Biochemist: What catches my eye is a tryptophan, the second-to-last residue of this bacterial cytoplasmic protein. It shares the site with a stretch rich in aspartate and glutamate and with a loop holding two cysteines, a proline and a tyrosine. The binder is a nanobody, and residue numbers simply count along each chain.

Target sequence: MINHFEEAHRFSRFNRKSLESDSTCGCFYCIEIYHPEKIDDWADEDENTAICPYCGIDSVIGESSGYPITKEFLKSMHEVWF

Starting nanobody sequence: QVQLQESGGGLVQAGGSLRLSCAASGRTDSINYMGWFRQAPGTEREFVAAIRTSSGRTYYADSVKGRFTISIDKAKNTVYLQMNSLKPEDTAVYYCAARDPSARRGGEFYWGQGTQVTVSS

The two are predicted to dock like this:
Amino acid sequence: MINHFEEAHRFSRFNRKSLESDSTCGCFYCIEIYHPEKIDDWADEDENTAICPYCGIDSVIGESSGYPITKEFLKSMHEVWF
Amino acid sequence: QVQLQESGGGLVQAGGSLRLSCAASGRTDSINYMGWFRQAPGTEREFVAAIRTSSGRTYYADSVKGRFTISIDKAKNTVYLQMNSLKPEDTAVYYCAARDPSARRGGEFYWGQGTQVTVSS
């Protein structure tokens, strides 16, 4: 059975375009929540995947994912993926 | 396979300094991120500092900014953590971590065995 915390991970890759229209995003490694304007580094050759400006890991999801950007949700993702 | 070996931990008085080293060996070609995490007894492992190896960009937890400096010697595949103005709350086992972006899951971090840092008052 796929749970929301596993399914939400797909929104942490190739997310530049959707993050540009979001007002809230968060990192599910370090649990920081912030405005996507804070993102100033992008992974891969095409630079389409966000890198967390606080811990440097490509584990950022935004509100456009449809998942709640809360400390509780991000911590639960952390437990699944880290 | 990547192996990480930490060194440089020890006992130091508050206000003192230590320099940690982490040497990476094995298949290091695809490593794009190396850093330090720490864990005190009864707490979760927490981020301390990291460097993205291609860009040289550095990242620090708020609790260590201005006191700790991460650097890399790419020729030796070795990262360093210079820890200054040490406080008792910095006491922890410090783990080196490296990330291979070709791995598909969160287990893609490689971890060292850890080195103890103890800061006495």

How should I take what you say about these complexes?

Structural biologist: As computation throughout. A structure prediction model produced both the complexes and the binding outcomes, and nothing here was measured at the bench. Whether any of these nanobodies really binds is unknown.

In the starting model, all three CDRs touch the target. Arg57 in CDR2 pairs with the target's Asp40, Arg99 in CDR3 pairs with its Asp58, and Arg105, also in CDR3, lies against that tryptophan, Trp81.

Biochemist: Take CDR2 first. Does p.Ser54Arg hurt the binder's binding?

Structural biologist: No, it is predicted to help, and the variant becomes the new parent. Ser54 has no steady contact with the target. Arg54 makes only a light one, with the target's Glu45. Opposite charges probably favor the exchange, though so slight a contact is thin evidence.

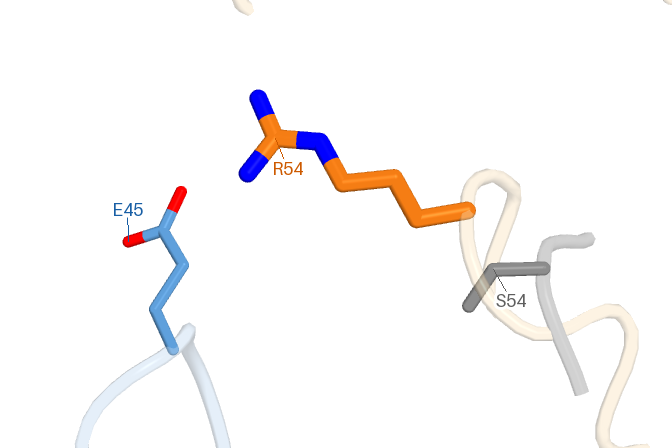
Close-up of p.Ser54Arg, with the old side chain in gray, the new one in orange and the target's Glu45 in blue. Each close-up shows one of several predicted models, with close polar atoms joined by dashes; the text counts only contacts that most of the models share.

Biochemist: Staying in CDR2, what consequence does p.Tyr59Ser have for binding?

Structural biologist: Binding is predicted to become much weaker, so the parent stays. Tyr59 hydrogen-bonds to the target's Asp41 and packs against Ile51, Pro53, Cys55 and Gly56. With Ser59 the model can't place the binder reliably, so there are no new contacts to read. The likely reason is size: serine is too small to replace the tyrosine ring's packing.

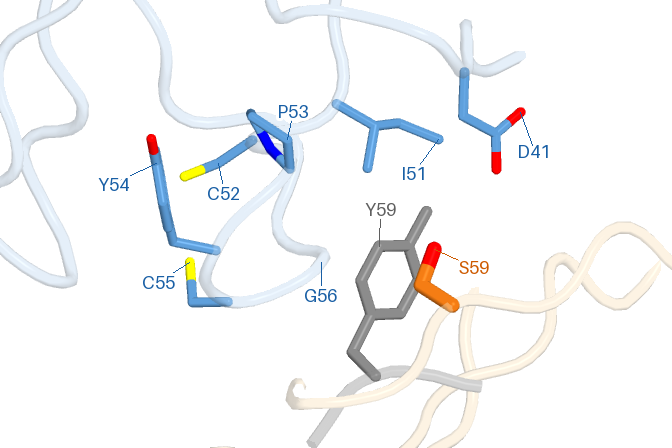
Close-up of p.Tyr59Ser, with the target's Asp41, Ile51, Cys52, Pro53, Tyr54, Cys55 and Gly56.

Biochemist: Now CDR3. How would you label the p.Gly106Pro variant: gain, loss or neutral?

Structural biologist: Neutral, by prediction, and it isn't carried forward. Gly106 lightly touches the target's His9 and Trp81, while Pro106 packs more firmly on His9. Elsewhere, the binder's Arg99 stops packing on Ile57 and moves away from Arg13, a residue of like charge. The gain at His9 may simply be offset by the packing lost at Ile57.

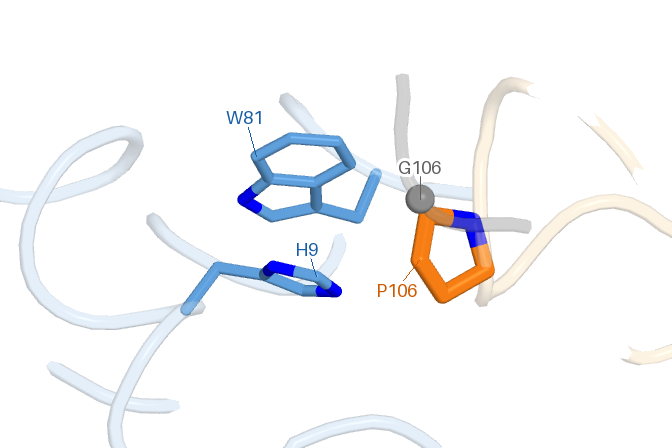
Close-up of p.Gly106Pro, with the target's His9 and Trp81.

Biochemist: Next door is the arginine that lies on the tryptophan. Is the p.Arg105Thr variant an improvement or a regression over the parent?

Structural biologist: Neither; it is predicted to perform on par, and the parent is kept. Arg105 hydrogen-bonds to the backbone of the target's Val80 and packs on Trp81. Thr105 only grazes Trp81. In this parent, then, those arginine contacts seem to add little, striking as they look.

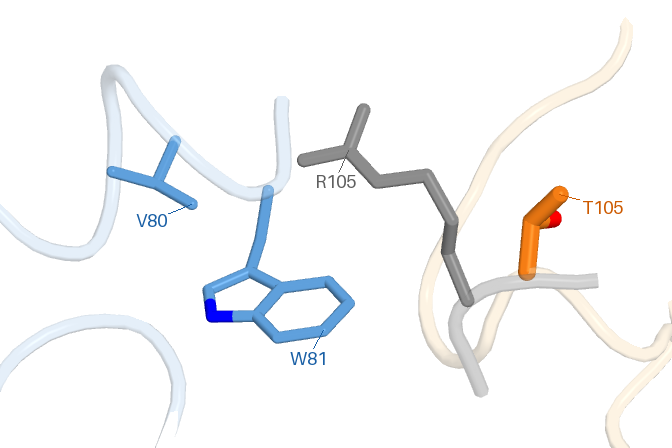
Close-up of p.Arg105Thr, with the target's Val80 and Trp81.

Biochemist: Here two substitutions come together, p.Arg57Phe in CDR2 and p.Gly106Leu in CDR3. Do they hurt binding?

Structural biologist: Yes, the pair is predicted to weaken it, and the parent stands. Arg57 forms salt bridges with the target's Asp40 and Asp41, hydrogen-bonds to the backbone of Asp40 and packs on Asp41. Phe57 keeps only the packing on Asp41. Leu106 packs on His9, where glycine only brushed His9 and Trp81. Further off, the binder's Tyr59 gains packing on Tyr54, and Arg99 loses Ile57.

Losing a positive charge beside two aspartates is a plausible cause, but the pair doesn't separate the two substitutions.

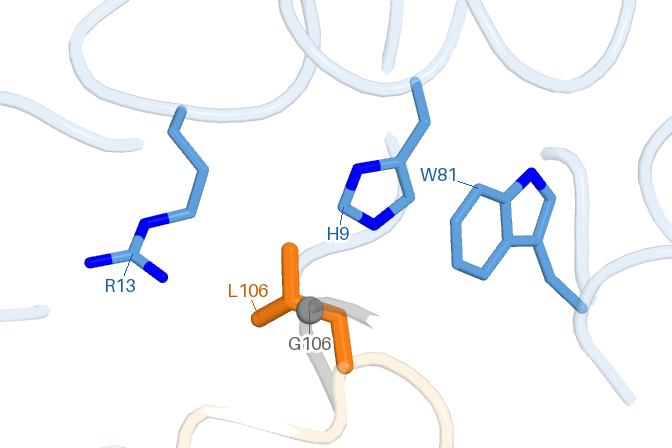
Close-up of p.Gly106Leu from the double variant, with the target's His9, Arg13 and Trp81.

Biochemist: Over to CDR1. What does p.Asn32Arg do to binding?

Structural biologist: Binding is predicted to become stronger, and this variant is the new parent, now carrying Arg32 and Arg54. Asn32 has no steady contact with the target. Arg32 packs on Glu45 and forms a salt bridge with it. That new charge pairing probably accounts for the gain.

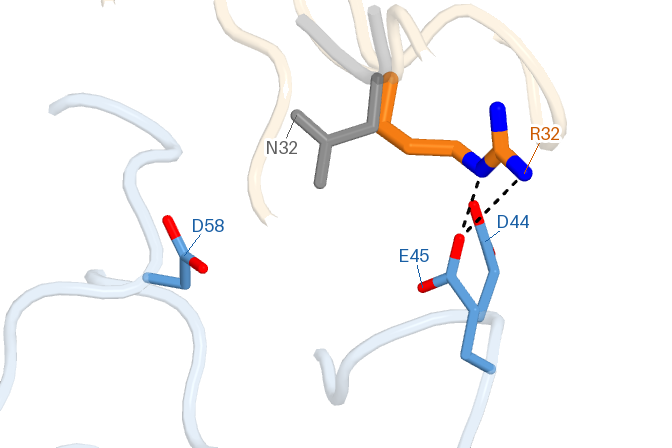
Close-up of p.Asn32Arg, with the target's Asp44, Glu45 and Asp58.

Biochemist: Another pair: p.Tyr59Asn in CDR2 with p.Arg105Tyr in CDR3. Gain, loss or neutral?

Structural biologist: Loss, and a large one by prediction, so the parent is unchanged. Tyr59 holds its hydrogen bond to Asp41 and its packing on Pro53, Cys55 and Gly56. Arg105 has a salt bridge with the target's Glu6, a hydrogen bond to the backbone of Val80 and packing on Trp81. The double variant gets no trustworthy placement, so neither new side chain can be interpreted.

Suspicion falls on position 59, since serine there was enough for a large predicted loss, whereas threonine at 105 was tolerated. Still, tyrosine at 105 hasn't been seen on its own.

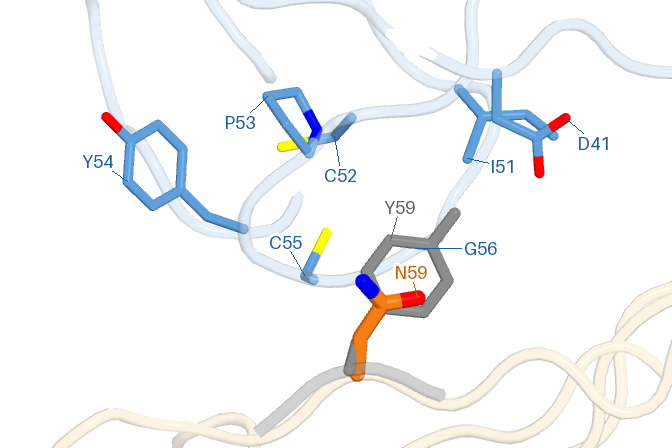
Close-up of p.Tyr59Asn from the double variant, with the target's Asp41, Ile51, Cys52, Pro53, Tyr54, Cys55 and Gly56.

Biochemist: Back to position 32 in CDR1. Is p.Arg32Phe an improvement or a regression?

Structural biologist: A regression, according to the prediction, and Arg32 stays. The arginine's packing and salt bridge with Glu45 disappear, and Phe32 finds no steady contact instead. CDR3 shifts too: Arg105 leaves Trp81, Gly106 loses a backbone hydrogen bond to the target's Arg13, and Arg104 replaces Arg99 as the like charge near Arg13, packing on it as well. The simplest inference is that phenylalanine can't form the salt bridge with Glu45.

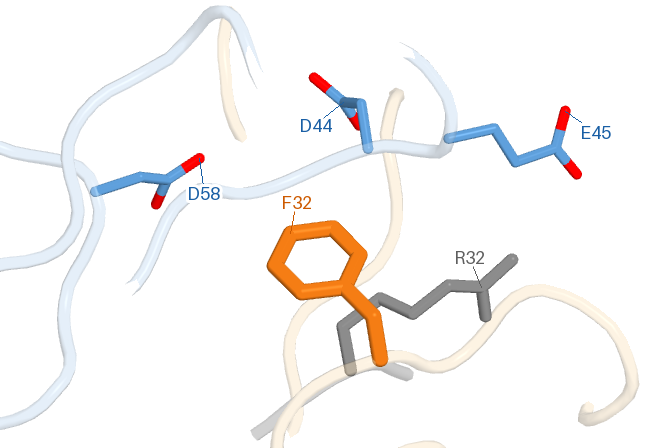
Close-up of p.Arg32Phe, with the target's Asp44, Glu45 and Asp58.

Biochemist: One residue along in CDR1, does p.Tyr33Ile hurt binding?

Structural biologist: Yes, it is predicted to hurt it badly, and the parent remains. Tyr33 hydrogen-bonds to the backbone of the target's Cys55 and packs on Gly56 and Ile57. Ile33 still packs on both but has no hydrogen bond. Away from the substitution, Arg105 loses Trp81. Isoleucine's greasy side chain can't replace the tyrosine's polar contact, which probably matters here.

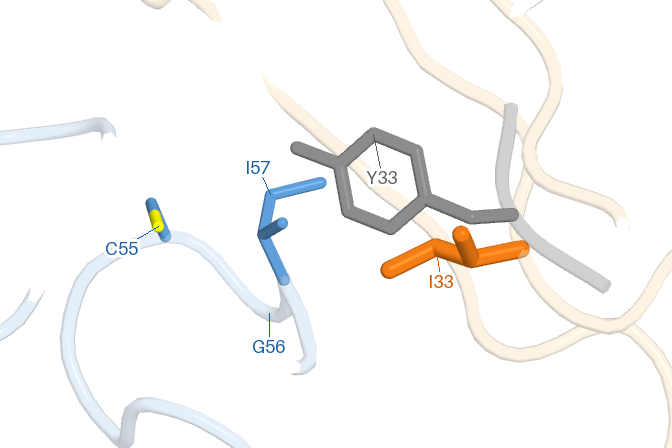
Close-up of p.Tyr33Ile, with the target's Cys55, Gly56 and Ile57.

Biochemist: Suppose position 33 gets a polar residue, in p.Tyr33Asn, together with p.Arg99Lys in CDR3. What is the consequence?

Structural biologist: Binding is predicted to become much weaker, and the parent is kept. Asn33 does make a hydrogen bond, to the backbone of Gly56 rather than Cys55, and it packs on Ile57 but no longer on Gly56. Lys99 keeps the salt bridge that Arg99 had with Asp58 and is no longer close to Arg13.

Since the salt bridge survives, the smaller, non-aromatic residue at 33 is the likelier culprit. The lysine isn't cleared, though, because it was never tried alone.

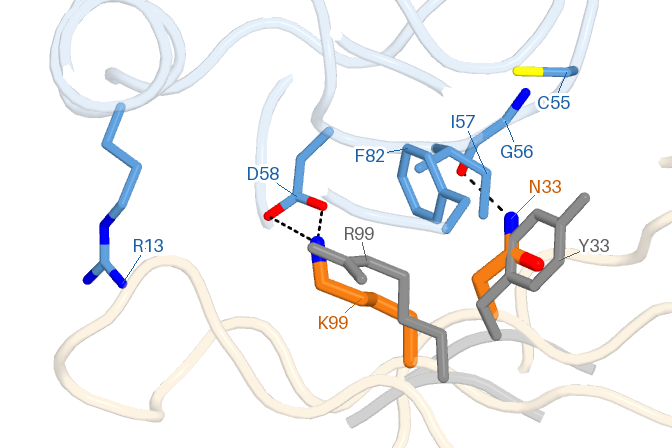
Close-up of p.Tyr33Asn and p.Arg99Lys, with the target's Arg13, Cys55, Gly56, Ile57, Asp58 and Phe82.

Biochemist: Next, p.Arg52Gly in CDR2 along with p.Phe109Arg in CDR3. How do you label that variant?

Structural biologist: Loss, again a large predicted one, with no change of parent. Arg52 forms salt bridges with the target's Asp41 and Asp44 and packs on Ile51. Phe109 packs on Tyr29 and Ile57. The model offers no dependable arrangement for the double variant. Both positions had contacts to lose, so this result can't say which substitution is responsible.

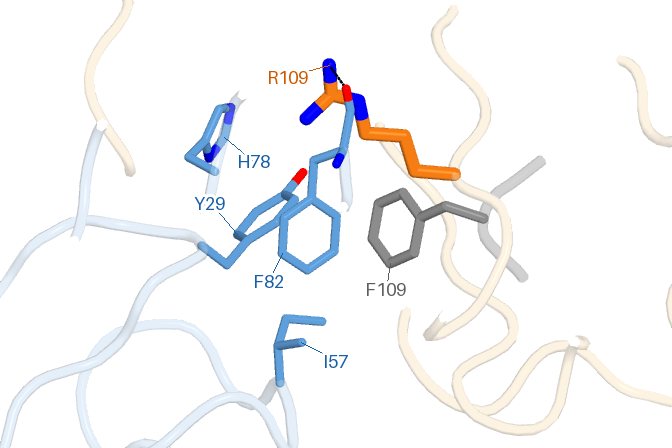
Close-up of p.Phe109Arg from the double variant, with the target's Tyr29, Ile57, His78 and Phe82.

Biochemist: Then take p.Phe109Arg by itself. Improvement or regression?

Structural biologist: A regression, and a large one in the prediction; the parent holds. The packing of Phe109 on Tyr29 and Ile57 is at stake once more, and the pose of the variant is again unreliable. So this substitution alone is enough for a large predicted loss, although glycine at 52 remains untested alone. A charged side chain probably fits poorly where an aromatic one packs on Tyr29 and Ile57.

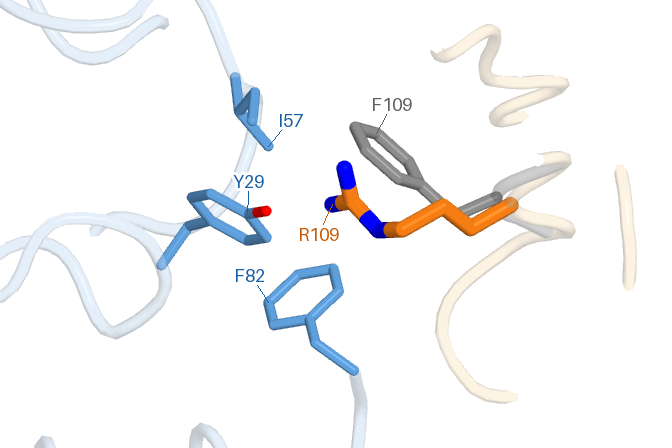
Close-up of p.Phe109Arg laid onto the earlier design's pose, with the target's Tyr29, Ile57 and Phe82.

Biochemist: The same two positions also appear as p.Arg52Val with p.Phe109Lys. Does that pair hurt binding?

Structural biologist: Yes, severely, by prediction, and the parent stays. Valine can't form the salt bridges of Arg52 with Asp41 and Asp44, and lysine puts a charge where Phe109 packed. No convincing pose emerges. Lysine may well fail for the same reason as arginine at 109, but the share due to valine is unknown.

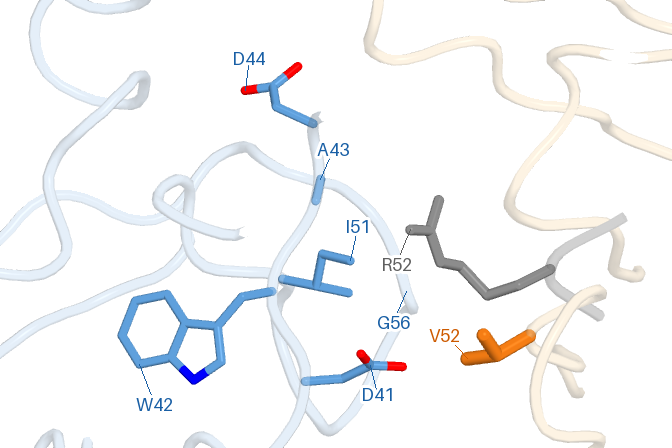
Close-up of p.Arg52Val from the double variant, with the target's Asp41, Trp42, Ala43, Asp44, Ile51 and Gly56.

Biochemist: Position 32 again, this time keeping the charge. What consequence does p.Arg32Lys have?

Structural biologist: Binding is predicted to become much weaker, so Arg32 is retained. The arginine's packing and salt bridge with Glu45 are gone, and Lys32 just skims Asp44. In CDR2, Arg57 gains a salt bridge with Asp41, but Arg52 loses its own with Asp44, and Arg54 stops packing on Asp44.

A positive charge alone therefore seems insufficient at 32. The contacts don't explain why lysine fares worse than phenylalanine.

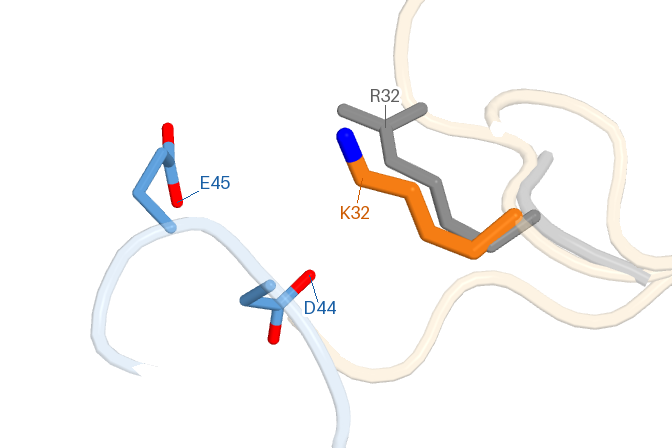
Close-up of p.Arg32Lys, with the target's Asp44 and Glu45.

Biochemist: Position 50 in CDR2 holds a small residue. Is p.Ala50Asp a gain, a loss or neutral?

Structural biologist: Loss, large by prediction, and the parent is unchanged. Ala50 only lightly touches the target's Cys55, yet with Asp50 the model finds no credible placement. Presumably a larger, charged side chain is poorly accommodated where a small, uncharged one sat.

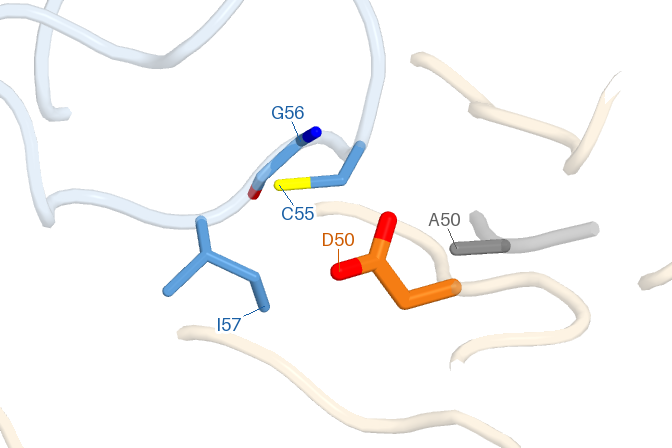
Close-up of p.Ala50Asp, with the target's Cys55, Gly56 and Ile57.

Biochemist: And p.Arg52Asp, on its own in CDR2: better or worse than the parent?

Structural biologist: Worse, by a wide predicted margin, and Arg52 stays. The arginine's salt bridges with Asp41 and Asp44 and its packing on Ile51 are what the parent has to lose, and the variant has no reliable pose. An aspartate facing two target aspartates would be expected to repel them. This isolates the harm of reversing the charge, but it doesn't settle the cases of glycine or valine.

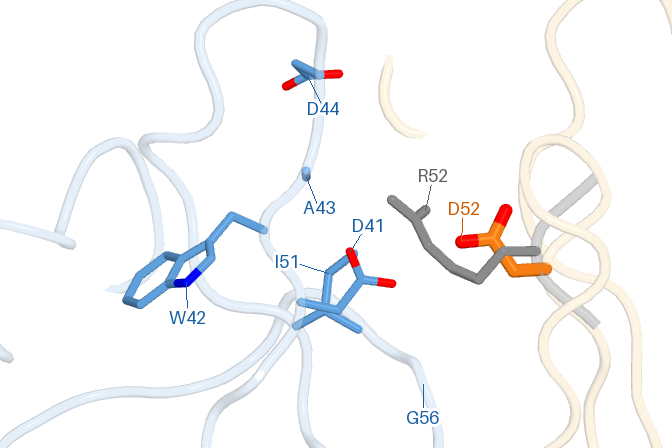
Close-up of p.Arg52Asp, with the target's Asp41, Trp42, Ala43, Asp44, Ile51 and Gly56.

Biochemist: Now two CDR3 substitutions together, p.Pro101Arg and p.Gly106Pro. Do they hurt binding?

Structural biologist: No, they are predicted to help by a large margin, and the double variant becomes the parent. Pro101 lightly touched the target's Arg13 and Asp58; Arg101 packs on Glu45. Gly106 gave a backbone hydrogen bond to Arg13; Pro106 instead packs on His9, Phe28, Trp81 and Phe82.

Other contacts move as well. Arg32 packs on Asp44 and Phe47 on Tyr29, while Arg57 loses its packing on Asp41 and Phe109 its packing on Tyr29. Arg104 replaces Arg99 as the like charge near Arg13.

The broader nonpolar packing at 106 probably contributes. Yet Pro106 alone was neutral in an earlier parent that lacked Arg32, and Arg101 has no solo test, so the credit can't be divided.

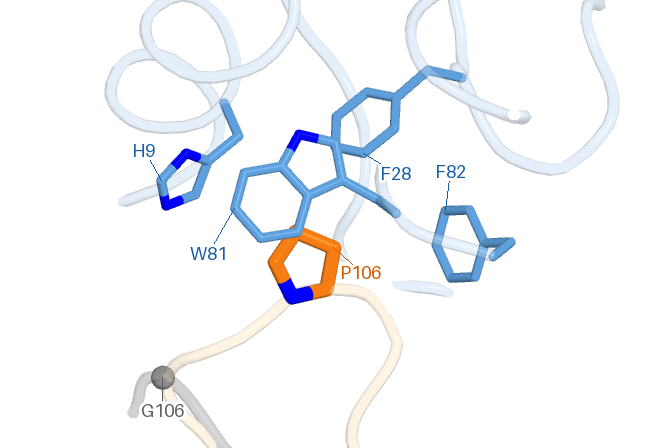
Close-up of p.Gly106Pro, with the old binder laid onto the new pose and the target's His9, Phe28, Trp81 and Phe82.

Biochemist: So which design ends up best?

Structural biologist: This last one, which is predicted to bind far better than the starting nanobody. It carries four substitutions: p.Asn32Arg, p.Ser54Arg, p.Pro101Arg and p.Gly106Pro.

Final nanobody sequence: QVQLQESGGGLVQAGGSLRLSCAASGRTDSIRYMGWFRQAPGTEREFVAAIRTRSGRTYYADSVKGRFTISIDKAKNTVYLQMNSLKPEDTAVYYCAARDRSARRPGEFYWGQGTQVTVSS

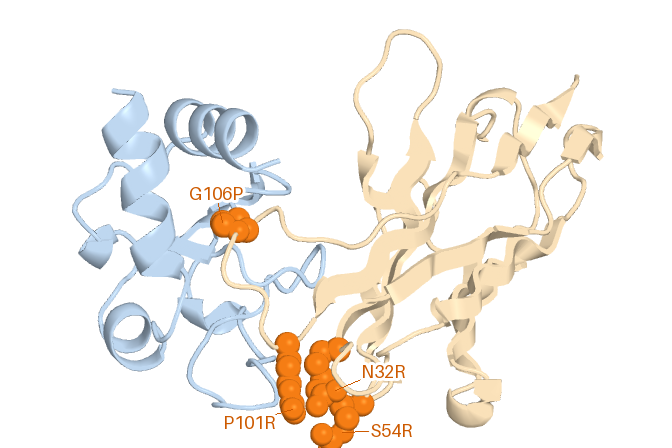
The whole final complex, with the target in pale blue, the binder in pale orange and the side chains that differ from the start as orange spheres.

Biochemist: What, then, does this target want from a binder?

Structural biologist: The predictions favor arginines facing the acidic stretch, Asp40 to Glu45. Arg52 pairs with Asp41 and Asp44, and reversing its charge is predicted to be very costly. At 32, arginine beats asparagine, phenylalanine and lysine, so don't assume any positive residue will do. Arg54 is favored over serine. Arg57 looks worth keeping, though its only replacement came with a second substitution.

Beside that stretch, the predictions favor tyrosines at 33 and 59, which combine an aromatic ring with a hydrogen bond. Serine at 59 and isoleucine at 33 are each predicted to be very damaging, and asparagine appears only in losing pairs. Position 109 wants an aromatic, uncharged residue such as the phenylalanine already there, and position 50 wants something small, not an aspartate.

Around Trp81 the advice is softer. Proline at 106 is favored in company with Arg101, but not clearly alone, and leucine at 106 was seen only in a losing pair. Arg105 appears replaceable by threonine, at least in an early parent. Arg99 keeps its salt bridge with Asp58 in the final model, but whether lysine could serve there is still open.